How does a small helical protein grip a surface where greasy and charged side chains lie side by side? Covering nonpolar groups frees water, but covering a charge costs energy unless a partner replaces the water it loses. That is the problem posed by this helical site on a tetratricopeptide repeat protein from Burkholderiaceae.

The target sequence is: MNEPEDMMREQRIEAISSILHALGDDNLDQAHAQIDNLIELTGLSPDHPDILVFRVLLYIQRGQAIDALHYLNELDEQHCPDLRVMCMYFLGDPFWEGLATELAENDPRPHVRESMALLLNRQPDLAMSGMSGALA

The starting binder, with three helices, is: GEIKREARRYLRELEREYYAEGLEDDPFESTAFPFLDIMANRLGDEDFAAAVEAFGEIFEARRAAR

In silico complex, binder last:
Amino acid sequence: MNEPEDMMREQRIEAISSILHALGDDNLDQAHAQIDNLIELTGLSPDHPDILVFRVLLYIQRGQAIDALHYLNELDEQHCPDLRVMCMYFLGDPFWEGLATELAENDPRPHVRESMALLLNRQPDLAMSGMSGALA
Amino acid sequence: GEIKREARRYLRELEREYYAEGLEDDPFESTAFPFLDIMANRLGDEDFAAAVEAFGEIFEARRAAR
Repeated sequence: MNEPEDMMREQRIEAISSILHALGDDNLDQAHAQIDNLIELTGLSPDHPDILVFRVLLYIQRGQAIDALHYLNELDEQHCPDLRVMCMYFLGDPFWEGLATELAENDPRPHVRESMALLLNRQPDLAMSGMSGALA
Repeated sequence: GEIKREARRYLRELEREYYAEGLEDDPFESTAFPFLDIMANRLGDEDFAAAVEAFGEIFEARRAAR
């Protein structure tokens, strides 16, 4: 007897793959539809961090980083501050680095601190791309 | 654990190739690399690995077409 959890896991993994492939094909309507599918499969809120990462990525790929930032600003200030900084990064907002530094040093959540530290390490110059690979 | 570490290693290799080959003009790839770092820290291991595998397939297909 197949366990329901195993089938749901496979559907979830397939949905995530489909989101990325749709984005890669620049089929943004399909990416949106597959994010909706992931929401339905998981039962998670559209504002849940695990969903929101895909939604913000889609916004940025549509050229709508400012709209994503406005949306994130309407949520709790402490909800996904890493994604808020990411929007600022792509917009070229001059305060992104200071906020990323504050989060990397002070946010109580390890995943936020690590994400911001990785983002900050991208900035030095193009030669540092090789160093990013060496940090593995 | 191990699945996530393997996926991170592969992702870093793709990023190194991306910059070494001067592919910086691709808006999807330049956007996706920072987001996959966030996904590594937020998603479960298998979900992150699925995202990286799909991205790798896209990256390789685009590189072959260039």

All structures and binding effects here come from computation, not experiment. Mutations are in the binder, and each variant is made from the baseline, the best design so far.

What does p.Tyr19Trp + p.Glu24Lys + p.Ala50Leu do to the complex? It is predicted to weaken it greatly. Binder position 19, in helix 1, loses target Leu126, while loop position 24 makes no steady contact either way. Leu50 meets target Ile13 just as alanine does, but binder Ile38 and Leu43 lose contacts, perhaps because the extra bulk shifts the fit. The starting design remains the baseline.

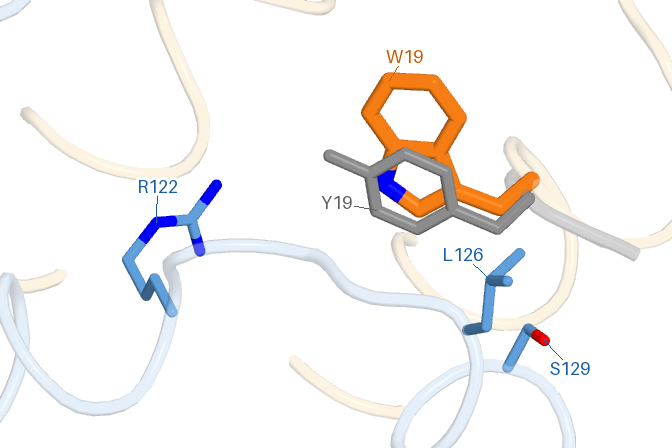
The p.Tyr19Trp site, with the old side chain gray, the new one orange, and target Arg122, Leu126 and Ser129 blue. These views use one predicted model apiece and draw its polar contacts as dashes; the text goes by what most predictions agree on, which may be fewer bonds.

Could p.Asn41Val + p.Arg42Thr + p.Ala65Arg weaken the interaction? Unlikely; it is predicted to strengthen it, and all three mutations enter the baseline. In helix 2, Val41 stays against target His111 and Glu114 and replaces a hydrogen bond to Ser115 with nonpolar contact. Thr42 gives up target His111 and a salt bridge to Asp82 for Pro49. Arg65 has no steady partner. Smaller, less polar side chains may be cheaper to bury here, though no single mutation can take the credit.

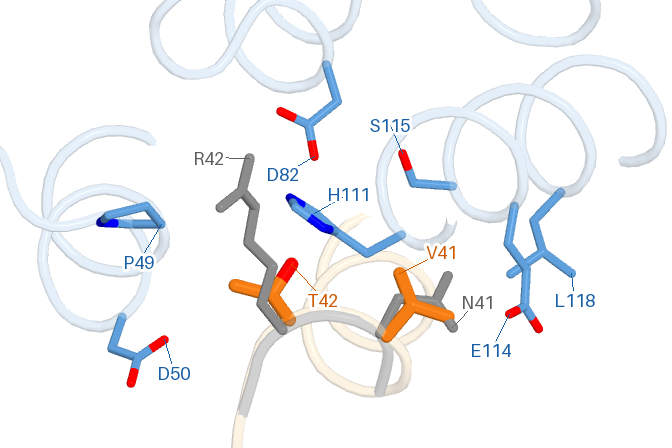
The p.Asn41Val + p.Arg42Thr sites with target Pro49, Asp82, His111, Glu114 and Ser115.

Following p.Phe35Lys + p.Glu57His, how does the binder compare with the baseline? It is predicted to bind far worse, with no reliable placement on the target. In the baseline, Phe35 of helix 2 nestles among target Val53, Val56, Leu57, Ile60, Met86 and Phe90, and Glu57 of helix 3 hydrogen-bonds to target His21. A lysine charge in that oily pocket is the likelier culprit.

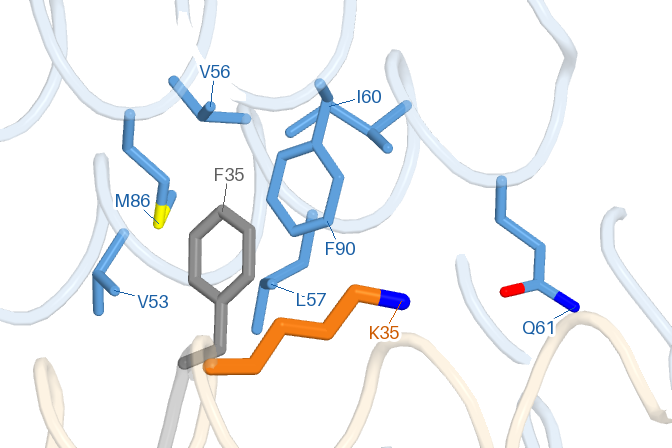
The p.Phe35Lys site with target Val53, Val56, Leu57, Ile60, Met86 and Phe90.

Is p.Thr42Arg + p.Glu46Tyr + p.Ile58Trp worth synthesizing for tighter binding? Probably not; predicted binding looks unchanged, and the baseline stays. Arg42 regains the salt bridge to target Asp82 and hydrogen-bonds to His111. In helix 3, Tyr46 lies against target Arg9 without the former salt bridge, and Trp58 trades target Leu20 and His21 for hydrogen bonds to Asp25 and the Gly24 backbone. Gains and losses may cancel.

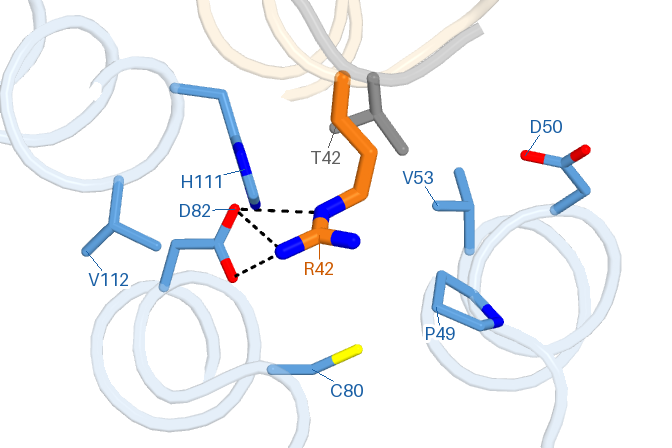
The p.Thr42Arg site with target Pro49, Val53, Cys80, Asp82 and His111.

True or false: p.Phe28Met + p.Asp47Pro and the baseline bind about equally? False; the variant is predicted to bind worse and is dropped. Met28, in helix 2, keeps target Leu23 and Gly24 but loses the ring's contact with Gln61. Pro47, in helix 3, retains target Ile16 but forfeits the salt bridge to Arg12. Either loss could be responsible.

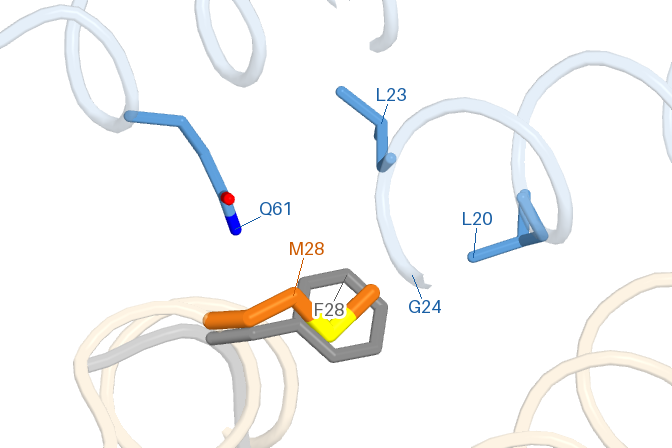
The p.Phe28Met site with target Leu23, Gly24 and Gln61.

Does p.Phe33Pro + p.Leu43Gln + p.Glu57Asp retain, exceed or fall short of baseline binding? It falls far short in the prediction, and its docking is uncertain. Binder Phe33 only grazes target Arg122 in the baseline, but proline could disrupt helix 2. Glutamine makes the loop's contact with target Asp50 and Phe54 polar, and the shorter Asp57 may not reach target His21.

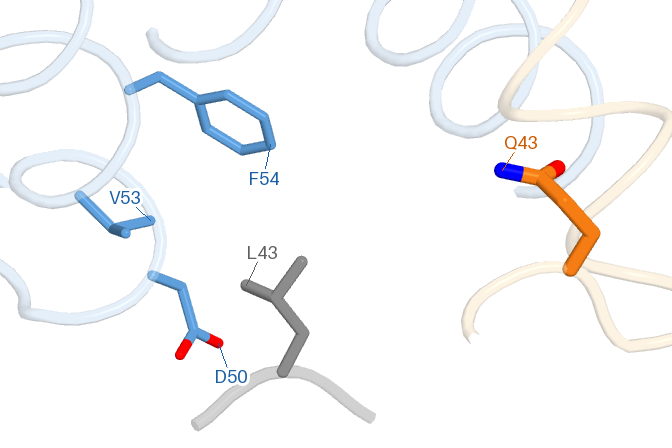
The p.Leu43Gln site, laid onto the earlier design's pose, with target Asp50, Val53 and Phe54.

What does p.Phe33Met + p.Arg62Lys do to the strength of the complex? Nothing notable is predicted, so the baseline holds. Met33 hydrogen-bonds to target Arg122 through its backbone, which needs no particular side chain. Lys62, in helix 3, preserves arginine's hydrogen bond to the target's Gly24 backbone, suggesting that either long donor serves.

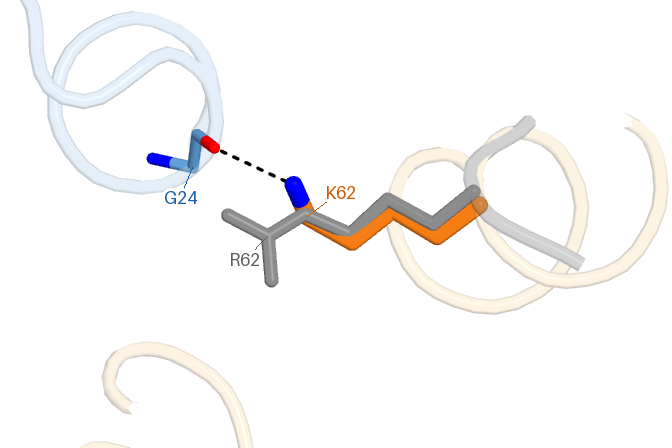
The p.Arg62Lys site with target Gly24.

Could p.Met39Gln + p.Glu57Pro weaken the interaction? Yes, it is predicted to weaken it severely, leaving no dependable binding geometry. The baseline's Met39, in helix 2, covers target Val53 and Phe54, poor company for an amide. Proline cannot make glutamate's hydrogen bond to target His21 and may also distort helix 3.

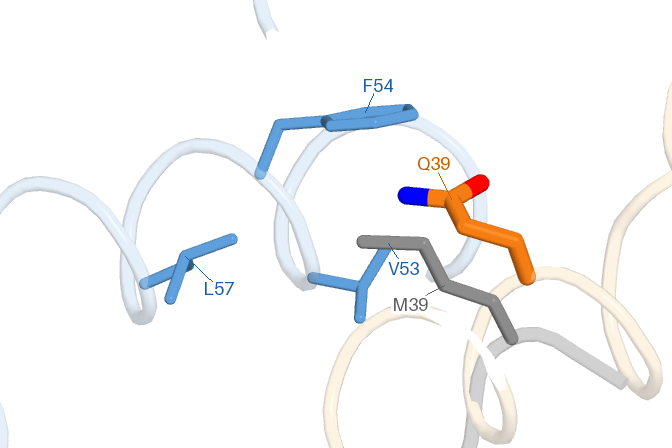
The p.Met39Gln site, laid onto the earlier design's pose, with target Val53, Phe54 and Leu57.

Following p.Thr42Tyr + p.Leu43Asn, how does the binder compare? It is expected to bind worse than the baseline, which stays. Tyr42 keeps target Pro49, adds Leu83 and hydrogen-bonds to Asp82. Asn43 bonds to the target's Asp50 backbone but abandons Phe54. As with glutamine earlier, a polar group may be a poor replacement for this leucine.

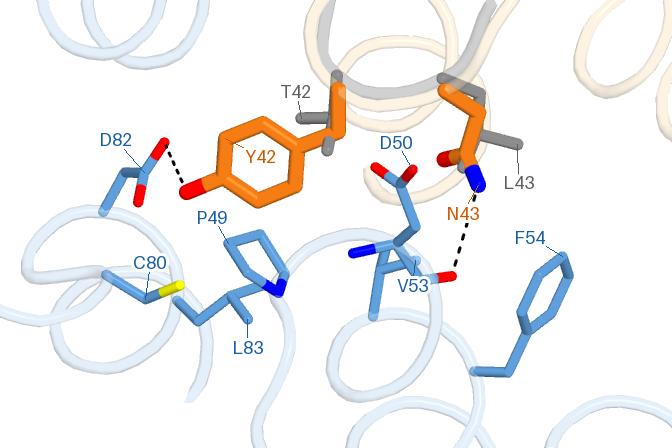
The p.Thr42Tyr + p.Leu43Asn sites with target Pro49, Asp50, Phe54, Asp82 and Leu83.

Is p.Tyr18Phe + p.Glu29Leu worth making for tighter binding? Likely yes; it is predicted to bind better, and both mutations join the baseline. Neither position, in helices 1 and 2 respectively, steadily touches the target before or after, and binder Thr31 even loses target Ile60. The contacts do not explain this gain.

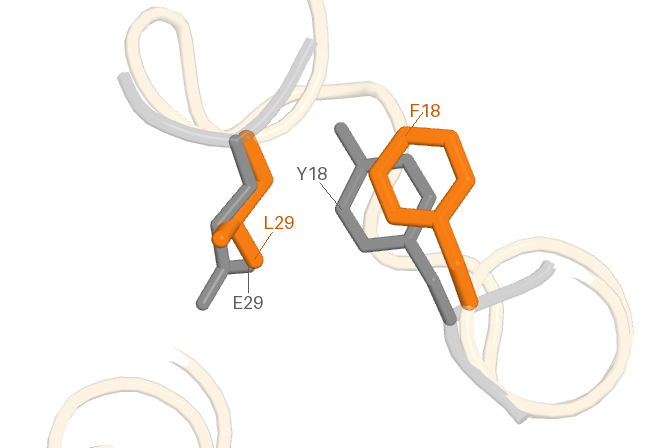
The p.Tyr18Phe + p.Glu29Leu sites, with no target residue close enough to be drawn.

True or false: p.Pro34Leu + p.Val41Gly binds about as well as this baseline? True, according to the prediction, so neither is adopted. Leu34, in helix 2, keeps target Met86, Phe90 and Arg122 and adds Tyr89. Gly41 loses target Glu114 and Ser115 and merely brushes His111, while binder Phe35 loses some packing. The added contact may offset these losses.

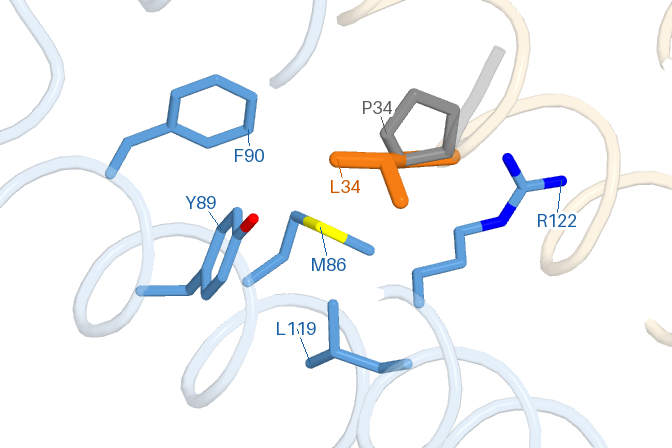
The p.Pro34Leu site with target Met86, Tyr89, Phe90 and Arg122.

Does p.Arg8Met + p.Arg65Met retain, exceed or fall short of baseline binding? It is predicted to retain it, and the baseline stands. Met8 gives up a salt bridge from helix 1 to target Glu114, and position 65 still has no steady partner. That bridge seems dispensable, perhaps because water competes for both charges.

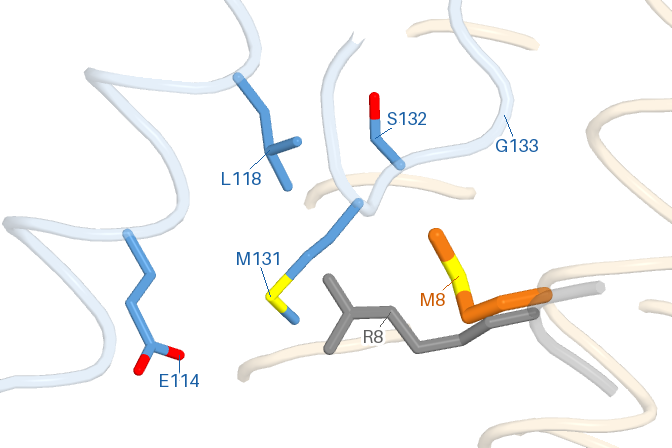
The p.Arg8Met site with target Glu114 and Leu118.

What does p.Phe35Leu + p.Asp47Ala + p.Ala54Phe do to the complex? It weakens it sharply in the model, and is discarded. Leu35 keeps target Leu57, Met86 and Phe90 but misses Val53, Val56 and Ile60, apparently underfilling the pocket. Ala47 loses the salt bridge to target Arg12. Phe54 shifts from target Leu20 toward His21, and may be why binder Glu57 loses its hydrogen bond there.

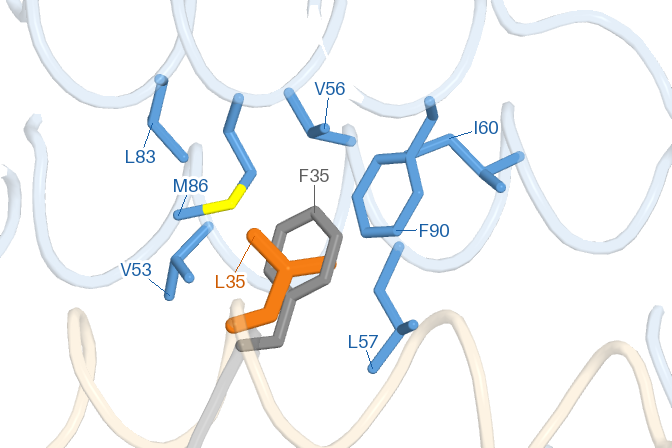
The p.Phe35Leu site with target Val53, Val56, Leu57, Ile60, Met86 and Phe90.

Could p.Asp37Asn + p.Glu46Arg + p.Ala50Asp weaken the interaction? Yes, weaker binding is predicted, and the baseline is kept. Asn37, in helix 2, still meets target Leu118 but loses the salt bridge to Arg122. Arg46 sets a positive charge beside target Arg9, where glutamate pairs with it, and Asp50 puts a carboxylate against nonpolar target Ile13. Each is a plausible cost.

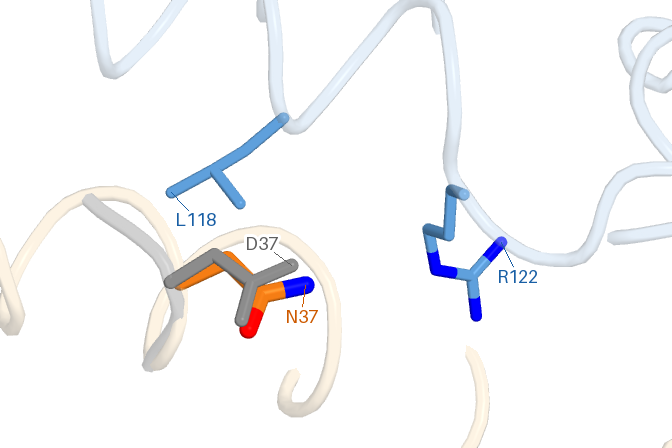
The p.Asp37Asn site with target Leu118 and Arg122.

Following p.Phe28Ser + p.Arg62Ser, how does the binder compare with the baseline? Its modelled binding is worse, so it is set aside. Ser28 makes a backbone hydrogen bond to target Gln61 but uncovers Leu23 and Gly24. Ser62 no longer reaches the target's Gly24 backbone. Binder Thr31 gains contacts with target Ile60 and Gln61, apparently too little to compensate.

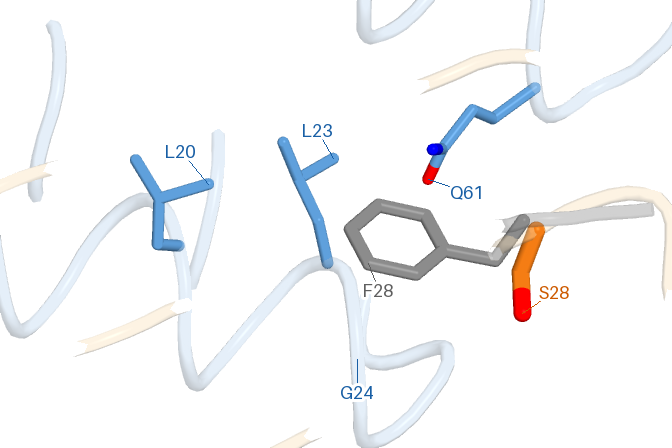
The p.Phe28Ser site with target Leu23, Gly24 and Gln61.

Is p.Phe35Tyr + p.Glu46Phe worth synthesizing for tighter binding? Probably not; computed binding is about the same, and the baseline remains. Tyr35 loses target Phe90 but keeps the rest of the pocket and hydrogen-bonds to the backbone of target Val53 and Leu57, which probably satisfies its hydroxyl. Phe46, like tyrosine earlier, rests against target Arg9 in place of the salt bridge.

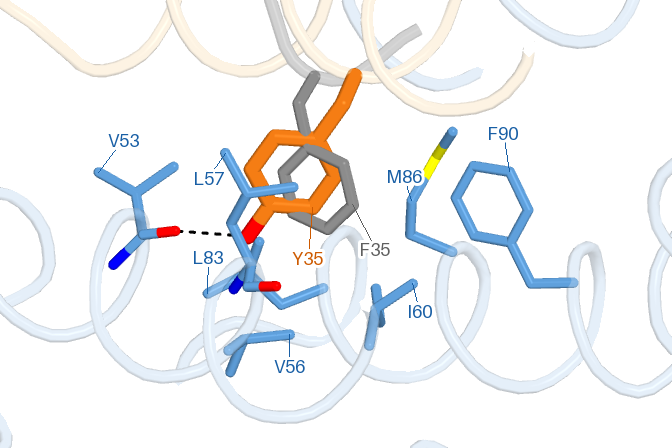
The p.Phe35Tyr site with target Val53, Val56, Leu57, Ile60, Met86 and Phe90.

True or false: p.Val41Leu + p.Ala51Leu + p.Glu57Asn and the baseline bind about equally? False; the variant is predicted to bind worse and is not kept. Leu41 holds target Glu114 and Ser115 but loses His111. Leu51 adds target Ile16 and Phe54 to alanine's Leu20, while Asn57 loses the hydrogen bond to target His21. That loss, or crowding by the leucines, may outweigh the added packing.

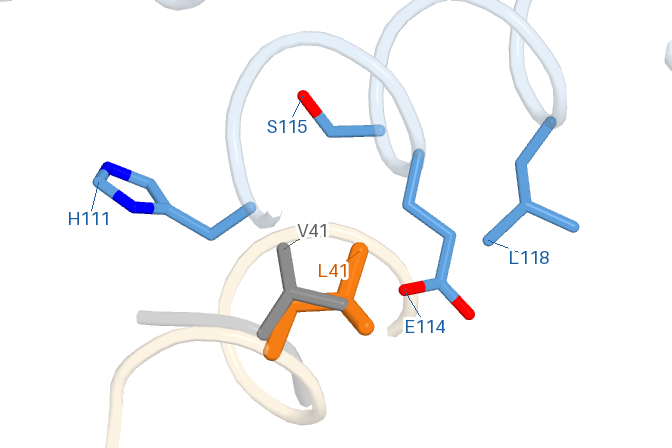
The p.Val41Leu site with target His111, Glu114 and Ser115.

Does p.Ala50Phe + p.Ala51Leu + p.Ala54Glu retain, exceed or fall short of baseline binding? The prediction is that it falls short. Phe50 and Leu51 spread further over the target helix carrying Ile13 and Ser17, and Glu54 trades target Leu20 for hydrogen bonds to Ser17 and His21. Yet binder Met39, Thr42 and Leu43 each lose a contact, suggesting that bulk on helix 3 pries neighboring parts loose.

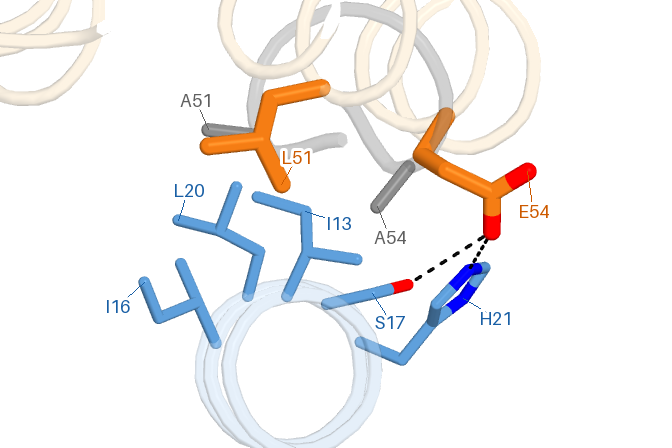
The p.Ala51Leu + p.Ala54Glu sites with target Ile13, Ile16, Ser17, Leu20 and His21.

The best design overall carries p.Tyr18Phe + p.Glu29Leu + p.Asn41Val + p.Arg42Thr + p.Ala65Arg. It is predicted to bind far better than the start, with a confidently modelled interface.

Its sequence is: GEIKREARRYLRELEREFYAEGLEDDPFLSTAFPFLDIMAVTLGDEDFAAAVEAFGEIFEARRARR

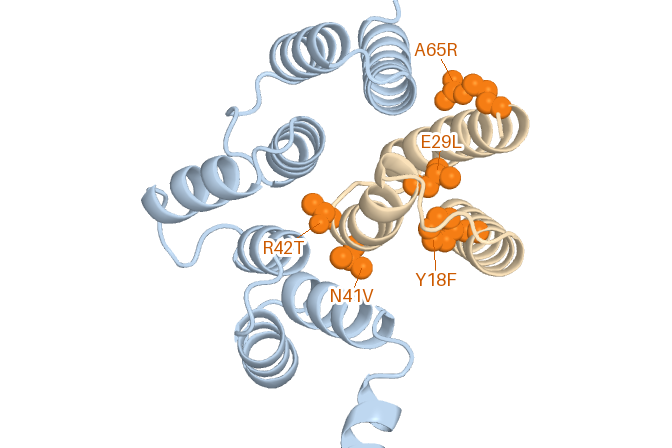
The final complex, with the target pale blue, the binder pale orange, and side chains that differ from the start as orange spheres.

So what does this target want? Because mutations always come in groups, each lesson is an inference. The predictions favor an aromatic ring at binder position 35, filling the pocket from target Val53 to Phe90, supported by nonpolar Phe28, Pro34, Ile38, Met39 and Leu43. Valine and threonine suit binder positions 41 and 42, and small alanines at 50, 51 and 54 seem to let helix 3 sit close to the target.

Around that core, the predictions favor binder Asp37 facing target Arg122, Asp47 facing target Arg12, Glu57 reaching target His21, and arginine or lysine at 62 reaching the target's Gly24 backbone. Binder position 46 tolerates glutamate or an aromatic ring beside target Arg9. They disfavor a charged or undersized side chain at binder position 35, polar groups at 39 and 43, a positive charge at 46, proline within helix 3, and added bulk in place of those alanines.